# Designing a nanobody against a Streptomyces RICIN domain-containing protein

The target is a RICIN domain-containing protein from Streptomyces.

Target sequence: MTRIARTAGVAAAIPVLLLATTGSAHADGFDISWTQRATDHCLMWNETSSNHYSVQNDYWCWNNETQGTRWDDVQGGLEDQTGKYYAEKVHNTNVCLTAFWADPDATTGPVYLENCSSPVNYYEQWEEKWVGNGFHLVNRETGWCLDGNGSGSMYTAPCDPSNKNNKYQIWY

Starting nanobody (numbered sequentially, not by an antibody scheme): EVQLVESGGGLVQAGESLRLSCAASGSLDSVEFAGWYRQPPGKQREGVAAIFKSGIELYAESVKGRFAISKANAKNTVYLQMNSLRPEDTAVYYCKVGKDDFGYWGQGTQVTVSS

The two are predicted to dock like this:
Amino acid sequence: MTRIARTAGVAAAIPVLLLATTGSAHADGFDISWTQRATDHCLMWNETSSNHYSVQNDYWCWNNETQGTRWDDVQGGLEDQTGKYYAEKVHNTNVCLTAFWADPDATTGPVYLENCSSPVNYYEQWEEKWVGNGFHLVNRETGWCLDGNGSGSMYTAPCDPSNKNNKYQIWY
Amino acid sequence: EVQLVESGGGLVQAGESLRLSCAASGSLDSVEFAGWYRQPPGKQREGVAAIFKSGIELYAESVKGRFAISKANAKNTVYLQMNSLRPEDTAVYYCKVGKDDFGYWGQGTQVTVSS
């Protein structure tokens, strides 16, 4: 399968400028949230048992009565690339958002949480591509976009080429 | 928590076969997927084979026709049968299981294929 080369080109070398100061690579963002444009629901984690987490998007980021809305958006442990890819870690943990191969007959691939790998694992790395009203979060290995139905199911799907209209794949 | 322990790695000559086993500490009946990854020397970890809850199997192009994944739920074990091994198959092989939206890795087993 041809890997999608969704490079922003040299002119868009740092597509995450909205998350960082102008003129520099995106700095690590600790204790942040990701809101889905379509639903205003949050990228969320839920501790289901000791050291086990699920990922979902069925509740808002604001009001923070829920513990599971905070992430660390970091380049730490991504030593083979500069400025382009980030891990999304459950806040104050070493638990990473990750993806895996899609079933070839499916339109979605699994998204889940895992202890961050050592050494570096491309499935745990995401490019933050600006698409006009937020970001696609593009998995480094699969080339697919973080997506969710807004009711608790999270997955990746091929990034919509009309991207501004598929707000389920847009995170801010 | 699911713990995964790989076994069956070792040193073999090109053209030989190995069967890797991944024993899980818990039931594999409800897992979303199970699979094998490998990390060749000096390279990133890459997917080798996966079996999904649907029964669909995926393979990296470089191993299609040579490797076969299977899952024996009664034994809580995932297998990777590796035939016609080549020196480029040399790597640490890791078992992976996705259950309840959480990924679990084994510690890895070394496979070395000499020419």

None of these binders has been made or tested; all structures and binding effects are computed predictions.

## Design 1

Relative to the starting nanobody, Phe52His with Ser54Tyr makes the predicted interaction weaker. In the binder's CDR2 loop, Phe52 originally rests against target Phe100, Ala102, Asp103 and Pro110, while Ser54 hydrogen-bonds to target Asp103. A more polar ring and a bulkier neighbour could each disturb this fit, but the variant cannot be placed reliably on the target. The starting nanobody remains the running best.

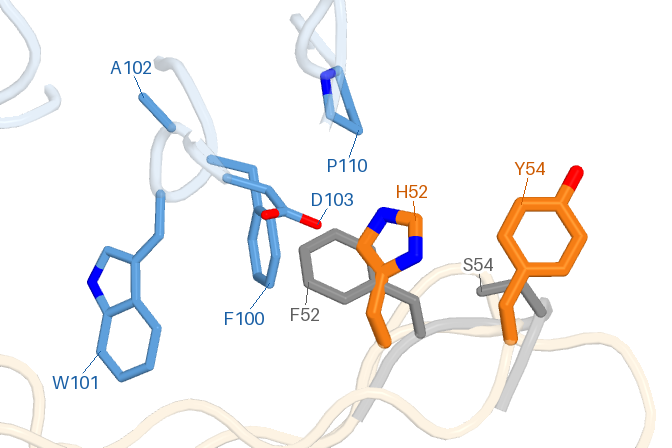
Phe52His and Ser54Tyr, with old side chains gray, new ones orange, and target residues including Phe100, Asp103 and Pro110 blue. These views use one predicted model apiece and draw its polar contacts as dashes; the text follows the consensus of the predictions, so the two can differ.

## Design 2

When Gly98Leu is modelled, the complex is greatly stabilized. Glycine at this CDR3 position makes no lasting contact, whereas leucine lies against target Tyr112. A few contacts shift elsewhere, but the likeliest explanation is that a hydrophobic side chain now covers aromatic surface that glycine cannot reach. Leu98 is carried forward.

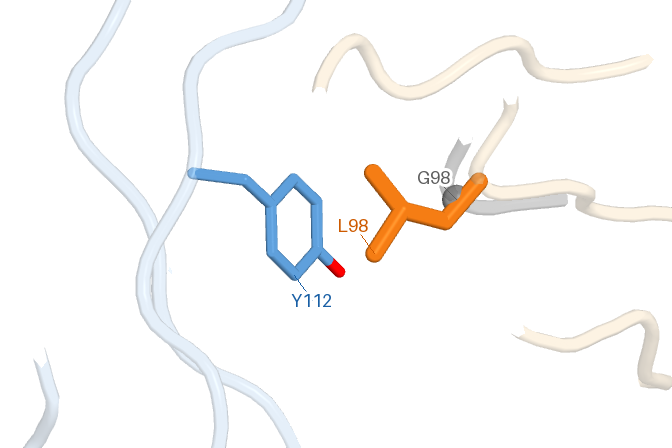
Gly98Leu beside target Tyr112.

## Design 3

All told, the variant with Phe102Val and Gly103Trp is predicted to bind far more weakly. In CDR3, Phe102 normally touches target His52, Tyr53, Val95, Leu113 and Glu114, and Gly103 forms a backbone hydrogen bond with target Leu113. No dependable pose emerges for the variant. Valine may be too small, or tryptophan may crowd the paired backbones. Neither swap is kept.

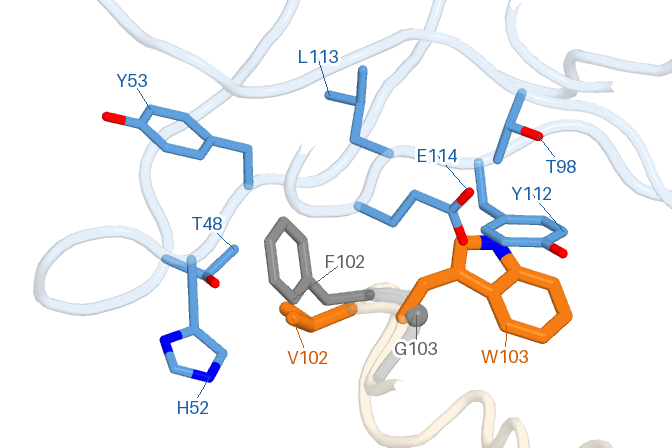
Phe102Val and Gly103Trp laid onto the earlier pose, near target His52, Tyr53 and Leu113.

## Design 4

With Ile56Thr and Leu58Phe, interaction with the target is expected to be favoured. CDR2 position 56 makes no persistent contact before or after. Binder Phe58 retains leucine's contacts with target Phe100, Trp101 and Asp103 and also reaches Ala106. A better fit along this loop is plausible, although the swaps are not tested separately. Both join the running best.

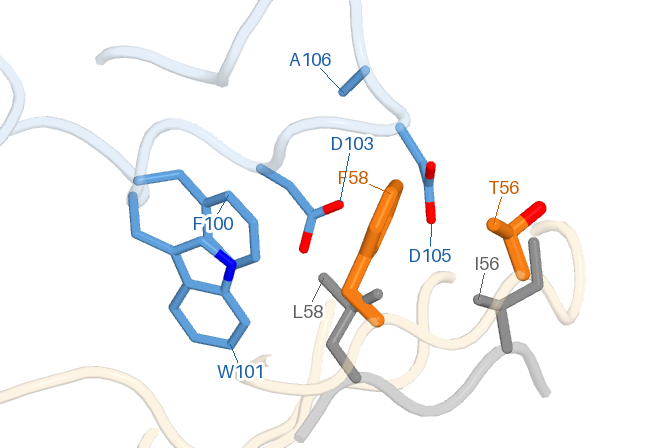
Leu58Phe and Ile56Thr with target Phe100, Trp101, Asp103 and Ala106.

## Design 5

The swaps are Ala50Val, Phe52Leu and Asp101Tyr. Predicted verdict: a loss. Binder Val50 meets target Phe100 and Trp101 just as alanine does, but Leu52 only grazes Phe100 and gives up Pro110. In CDR3, Tyr101 trades contact with target Ser54 for glancing ones nearby. Binder Phe58 also loses target Phe100, so thinner packing around that ring may be responsible. All three are dropped.

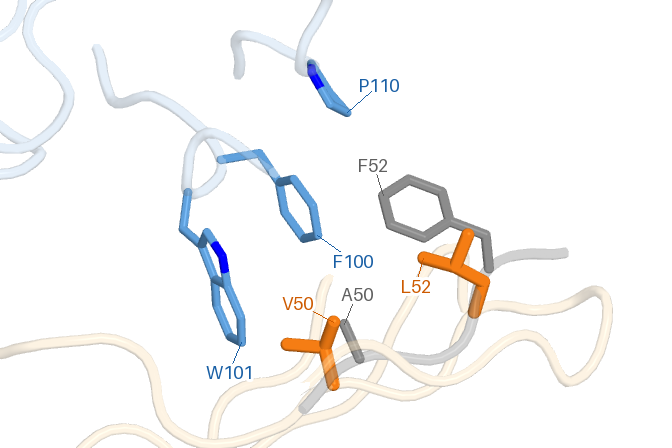
Ala50Val and Phe52Leu with target Phe100, Trp101 and Pro110.

## Design 6

Ala50Leu with Leu98Glu is predicted to be highly detrimental to binding, relative to the running best. The variant finds no convincing pose, so only the old contacts offer clues. Glutamate puts a charge where leucine covers target Tyr112, and binder Leu50 may overfill alanine's space against target Phe100 and Trp101. Both are discarded.

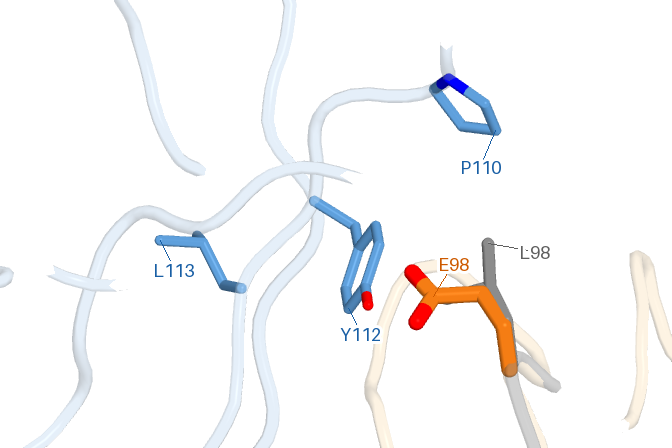
Leu98Glu laid onto the earlier pose, near target Pro110, Tyr112 and Leu113.

## Design 7

Relative to the running best, Asp29Ser, Phe33Trp and Phe58Leu weaken the predicted interaction. In CDR1, position 29 has no steady contact either way, while Trp33 keeps target Phe100 and Tyr112 but loses Pro110. Binder Phe52 also loses that proline, and Leu58 falls short of target Ala106. These small packing losses may add up. The running best stands.

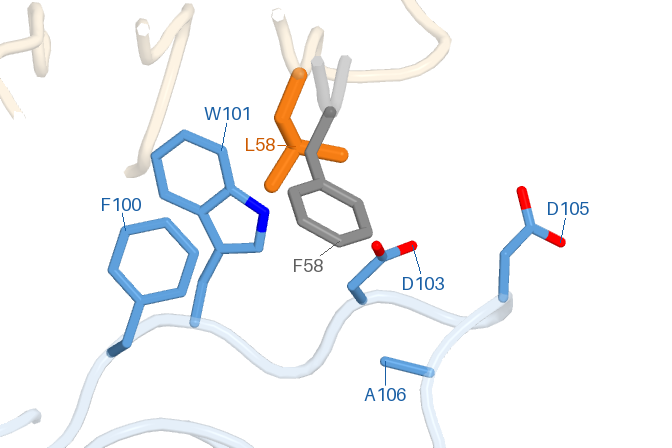
Phe58Leu with target Phe100, Trp101, Asp103 and Ala106.

## Design 8

When Tyr59Phe and Tyr104Ser are modelled, the complex is essentially unaffected. Either ring at CDR2 position 59 merely brushes target Asp103. In CDR3, Ser104 forfeits tyrosine's hydrogen bond and packing with target His52. That contact appears to be worth little, perhaps because water can satisfy the same polar groups. Neither swap is adopted.

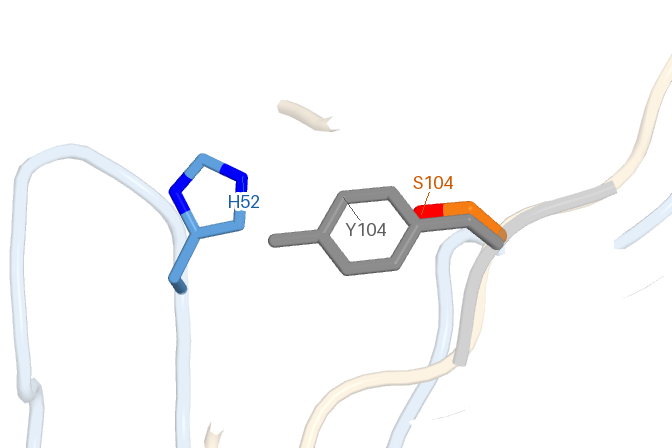
Tyr104Ser beside target His52.

## Design 9

Overall, the variant with Glu32Arg, Thr56Tyr and Phe102Trp is predicted to bind more strongly. Two previously idle binder positions engage: Arg32 in CDR1 lies against target Pro110, and Tyr56 against target Asp103 and Pro104.

Binder Trp102 keeps phenylalanine's contacts with target His52, Tyr53, Val95, Leu113, Glu114 and Asn115, and adds a hydrogen bond to His52. A broad ring with an NH donor seems suited to this partly polar patch, though any of the swaps could contribute. All three are carried forward.

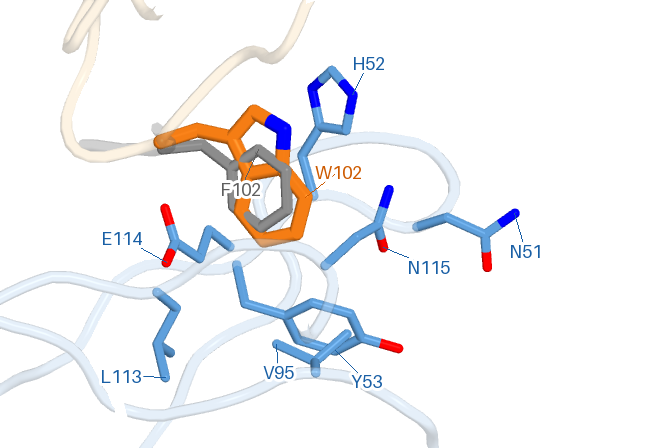
Phe102Trp among target His52, Tyr53, Val95, Leu113, Glu114 and Asn115.

## Design 10

With Arg32Lys, Asp101Arg and Gly103Asn, interaction is expected to be strongly disfavoured. The binder moves to a different pose, with its Lys32 on target Tyr172, its Arg101 paired with target Glu128, and its Asn103 bonded to target Asp31 and Ser33. Position 103 no longer pairs with the backbone of target Leu113. The new contacts probably reflect disruption of the original fit, and the swaps are dropped.

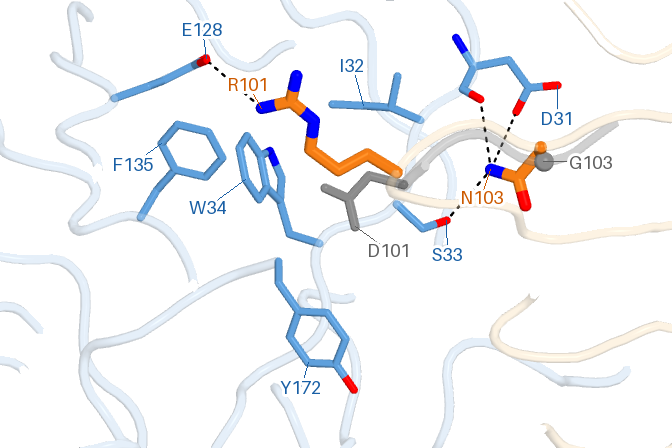
Asp101Arg and Gly103Asn near target Asp31, Ser33 and Glu128, with the old binder laid onto the new pose.

## Design 11

The swaps are Arg32Lys and Tyr56Phe. Predicted verdict: neutral. Binder Lys32 lets go of target Pro110, while Phe56 keeps target Pro104 but loses Asp103. This suggests that neither the arginine contact nor the tyrosine hydroxyl is essential. The running best retains Arg32 and Tyr56.

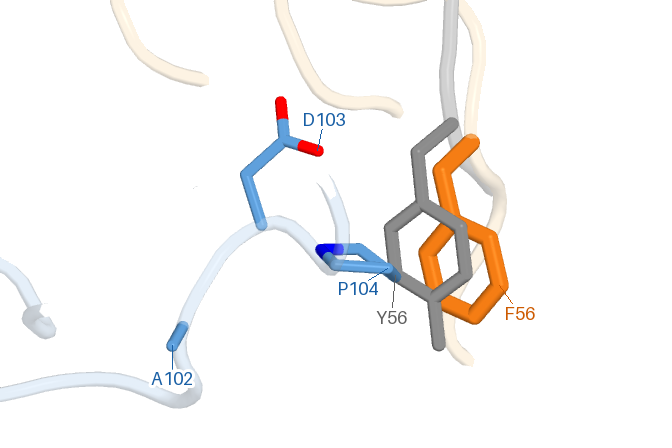
Tyr56Phe with target Ala102, Asp103 and Pro104.

## Design 12

Trp102Tyr is predicted to be very detrimental to binding. Tyrosine gains hydrogen bonds to target Asn115, but loses the one to His52 and the packing against Val95 and Asn115. Contacts also shift elsewhere. This lone swap shows how sensitive the position is: the indole's shape and donor placement apparently matter more than extra hydrogen bonds. Trp102 stays.

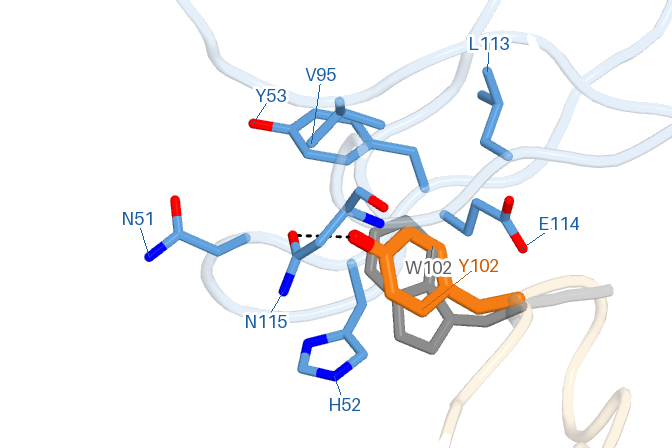
Trp102Tyr with target His52, Val95, Leu113 and Asn115.

## Design 13

Relative to the running best, Phe33Ala, Lys53Gln and Phe58Leu make the predicted interaction much weaker. Binder Ala33 still touches target Phe100 but no longer spans to Tyr112. Binder Leu58 keeps target Trp101 and exchanges Phe100 for Pro104, while position 53 stays unengaged. Reduced cover of the target's aromatic rings is a reasonable explanation. None is kept.

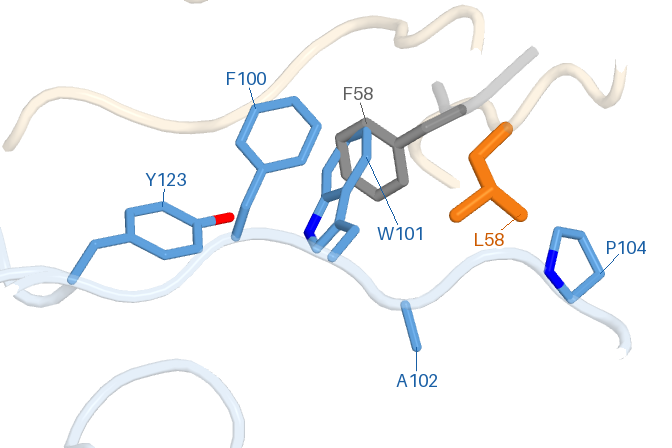
Phe58Leu with target Phe100, Trp101 and Pro104.

## Design 14

When Phe58Tyr, Lys96Asn and Tyr104Thr are modelled, the complex is greatly destabilized. Lys96 in CDR3 hydrogen-bonds to target Tyr112 and forms a salt bridge with Glu114; the short, neutral asparagine scarcely reaches either. Binder Tyr58 keeps target Phe100 and Trp101, while Thr104 loses target His52. Since Design 8 tolerates that last loss, removing the lysine is the leading suspect, though unproven. All three are discarded.

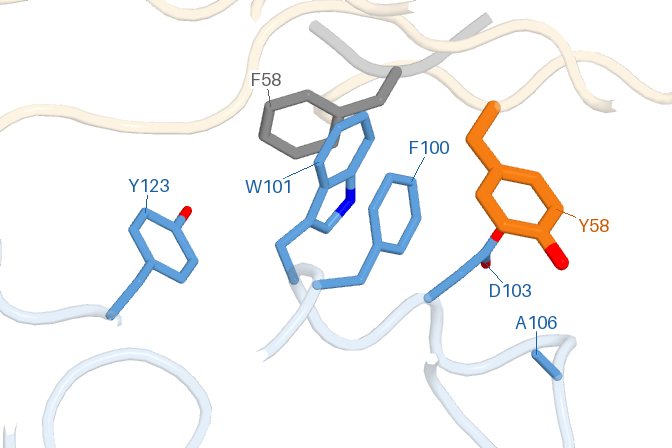
Phe58Tyr with target Phe100, Trp101 and Asp103.

## Design 15

All told, the Leu98Ile variant is predicted to bind more weakly. Both isomers sit against target Tyr112, so the contacts do not explain the difference. Isoleucine branches closer to the backbone and may fit the loop less comfortably. Leu98 is retained.

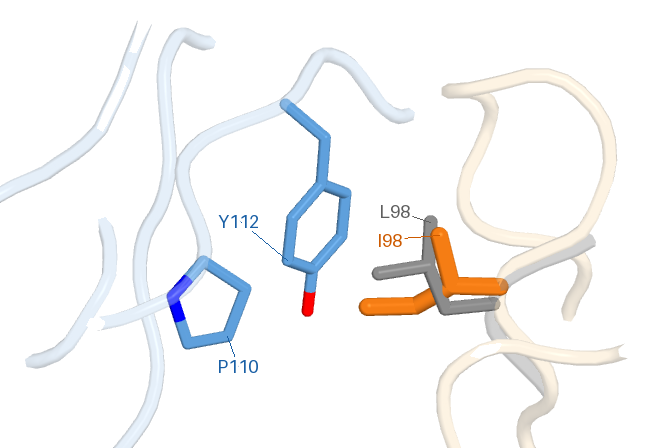
Leu98Ile beside target Pro110 and Tyr112.

## Design 16

With Ser54Asp, interaction is expected to be disfavoured. The binder's serine hydrogen-bonds to target Asp103, whereas aspartate finds no stable partner, plausibly because the two negative charges repel. Nearby, binder Tyr56 gains a hydrogen bond to target Asp103 but slips off Pro104. The running best keeps serine.

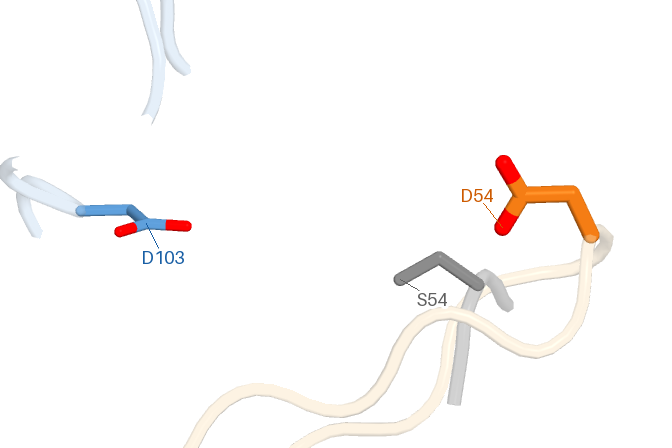
Ser54Asp beside target Asp103.

## Design 17

The swap is Phe58Pro. Predicted verdict: neutral. Proline contacts target Phe100 and Trp101 as phenylalanine does, suggesting that a compact nonpolar ring can serve here. Among other shifts, binder Ser54 loses its hydrogen bond to target Asp103, so that bond also seems dispensable. Phe58 remains in the running best.

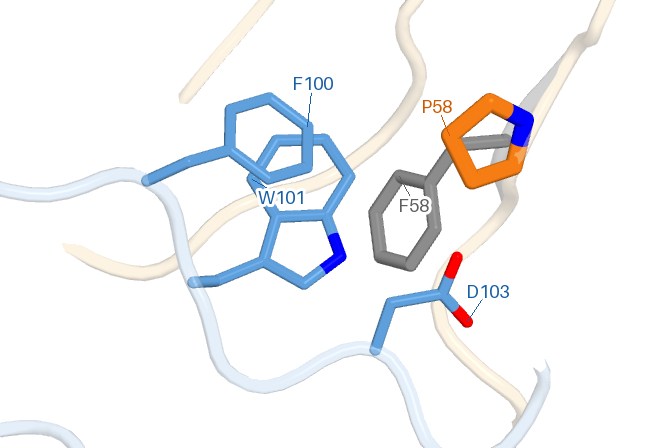
Phe58Pro near target Phe100, Trp101 and Asp103, with the old binder laid onto the new pose.

## Design 18

Ser54Arg with Tyr56Lys is predicted to be detrimental to binding. Positive charges might seem a natural match for target Asp103, yet neither flexible side chain settles on the target. The serine's hydrogen bond and the tyrosine's packing against target Asp103 and Pro104 both vanish, with no salt bridge in return. Neither swap is kept.

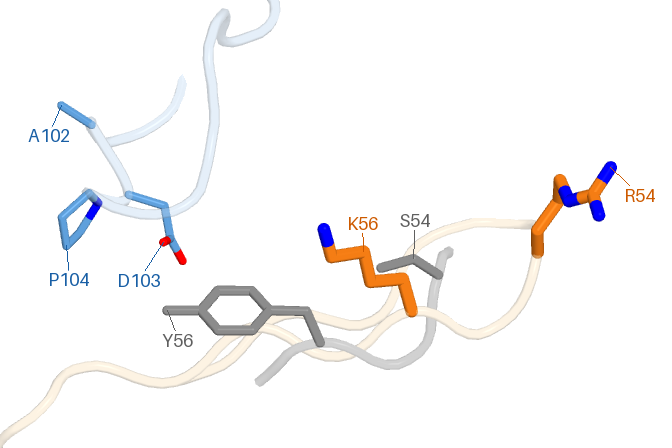
Tyr56Lys and Ser54Arg with target Ala102, Asp103 and Pro104.

## What this target wants from a binder

The overall best is Design 9, predicted to bind far better than the start. It carries Glu32Arg, Ile56Tyr (by way of threonine), Leu58Phe, Gly98Leu and Phe102Trp.

Final sequence: EVQLVESGGGLVQAGESLRLSCAASGSLDSVRFAGWYRQPPGKQREGVAAIFKSGYEFYAESVKGRFAISKANAKNTVYLQMNSLRPEDTAVYYCKVLKDDWGYWGQGTQVTVSS

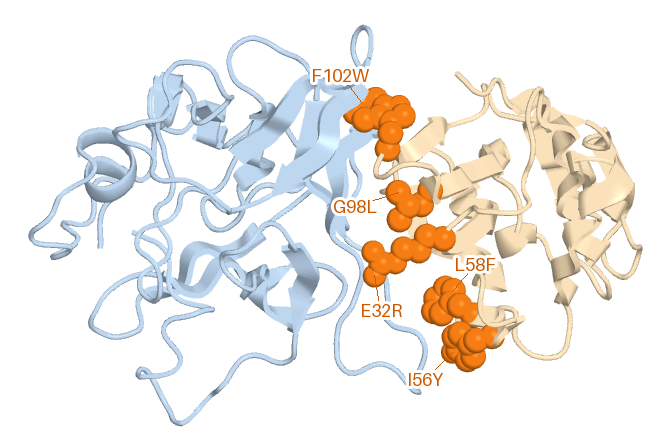
The final complex, with the target pale blue, the binder pale orange, and side chains that differ from the start as orange spheres.

The predictions favour a CDR3 fitted closely to the target's strands. Single swaps give the clearest evidence: leucine at binder position 98 covers target Tyr112 and outperforms glycine and isoleucine, while tryptophan at 102 spans target His52, Val95 and Leu113 and far outperforms tyrosine. Combined swaps suggest keeping binder Lys96 for its salt bridge to target Glu114, and Gly103 for backbone pairing with target Leu113.

Along the target loop from Phe100 to Pro104, the predictions favour mostly nonpolar packing. The evidence, largely from combined swaps, points to aromatic rings at binder positions 33, 52 and 56, a small alanine at 50, and phenylalanine or proline at 58, with a small, neutral serine at 54. Binder positions 32, 59 and 104 appear more forgiving.

The predictions argue against an acid facing target Asp103 and, less directly, against replacing packing residues with charged ones, shrinking the binder's rings at 33, 52 or 102, or adding a side chain at 103.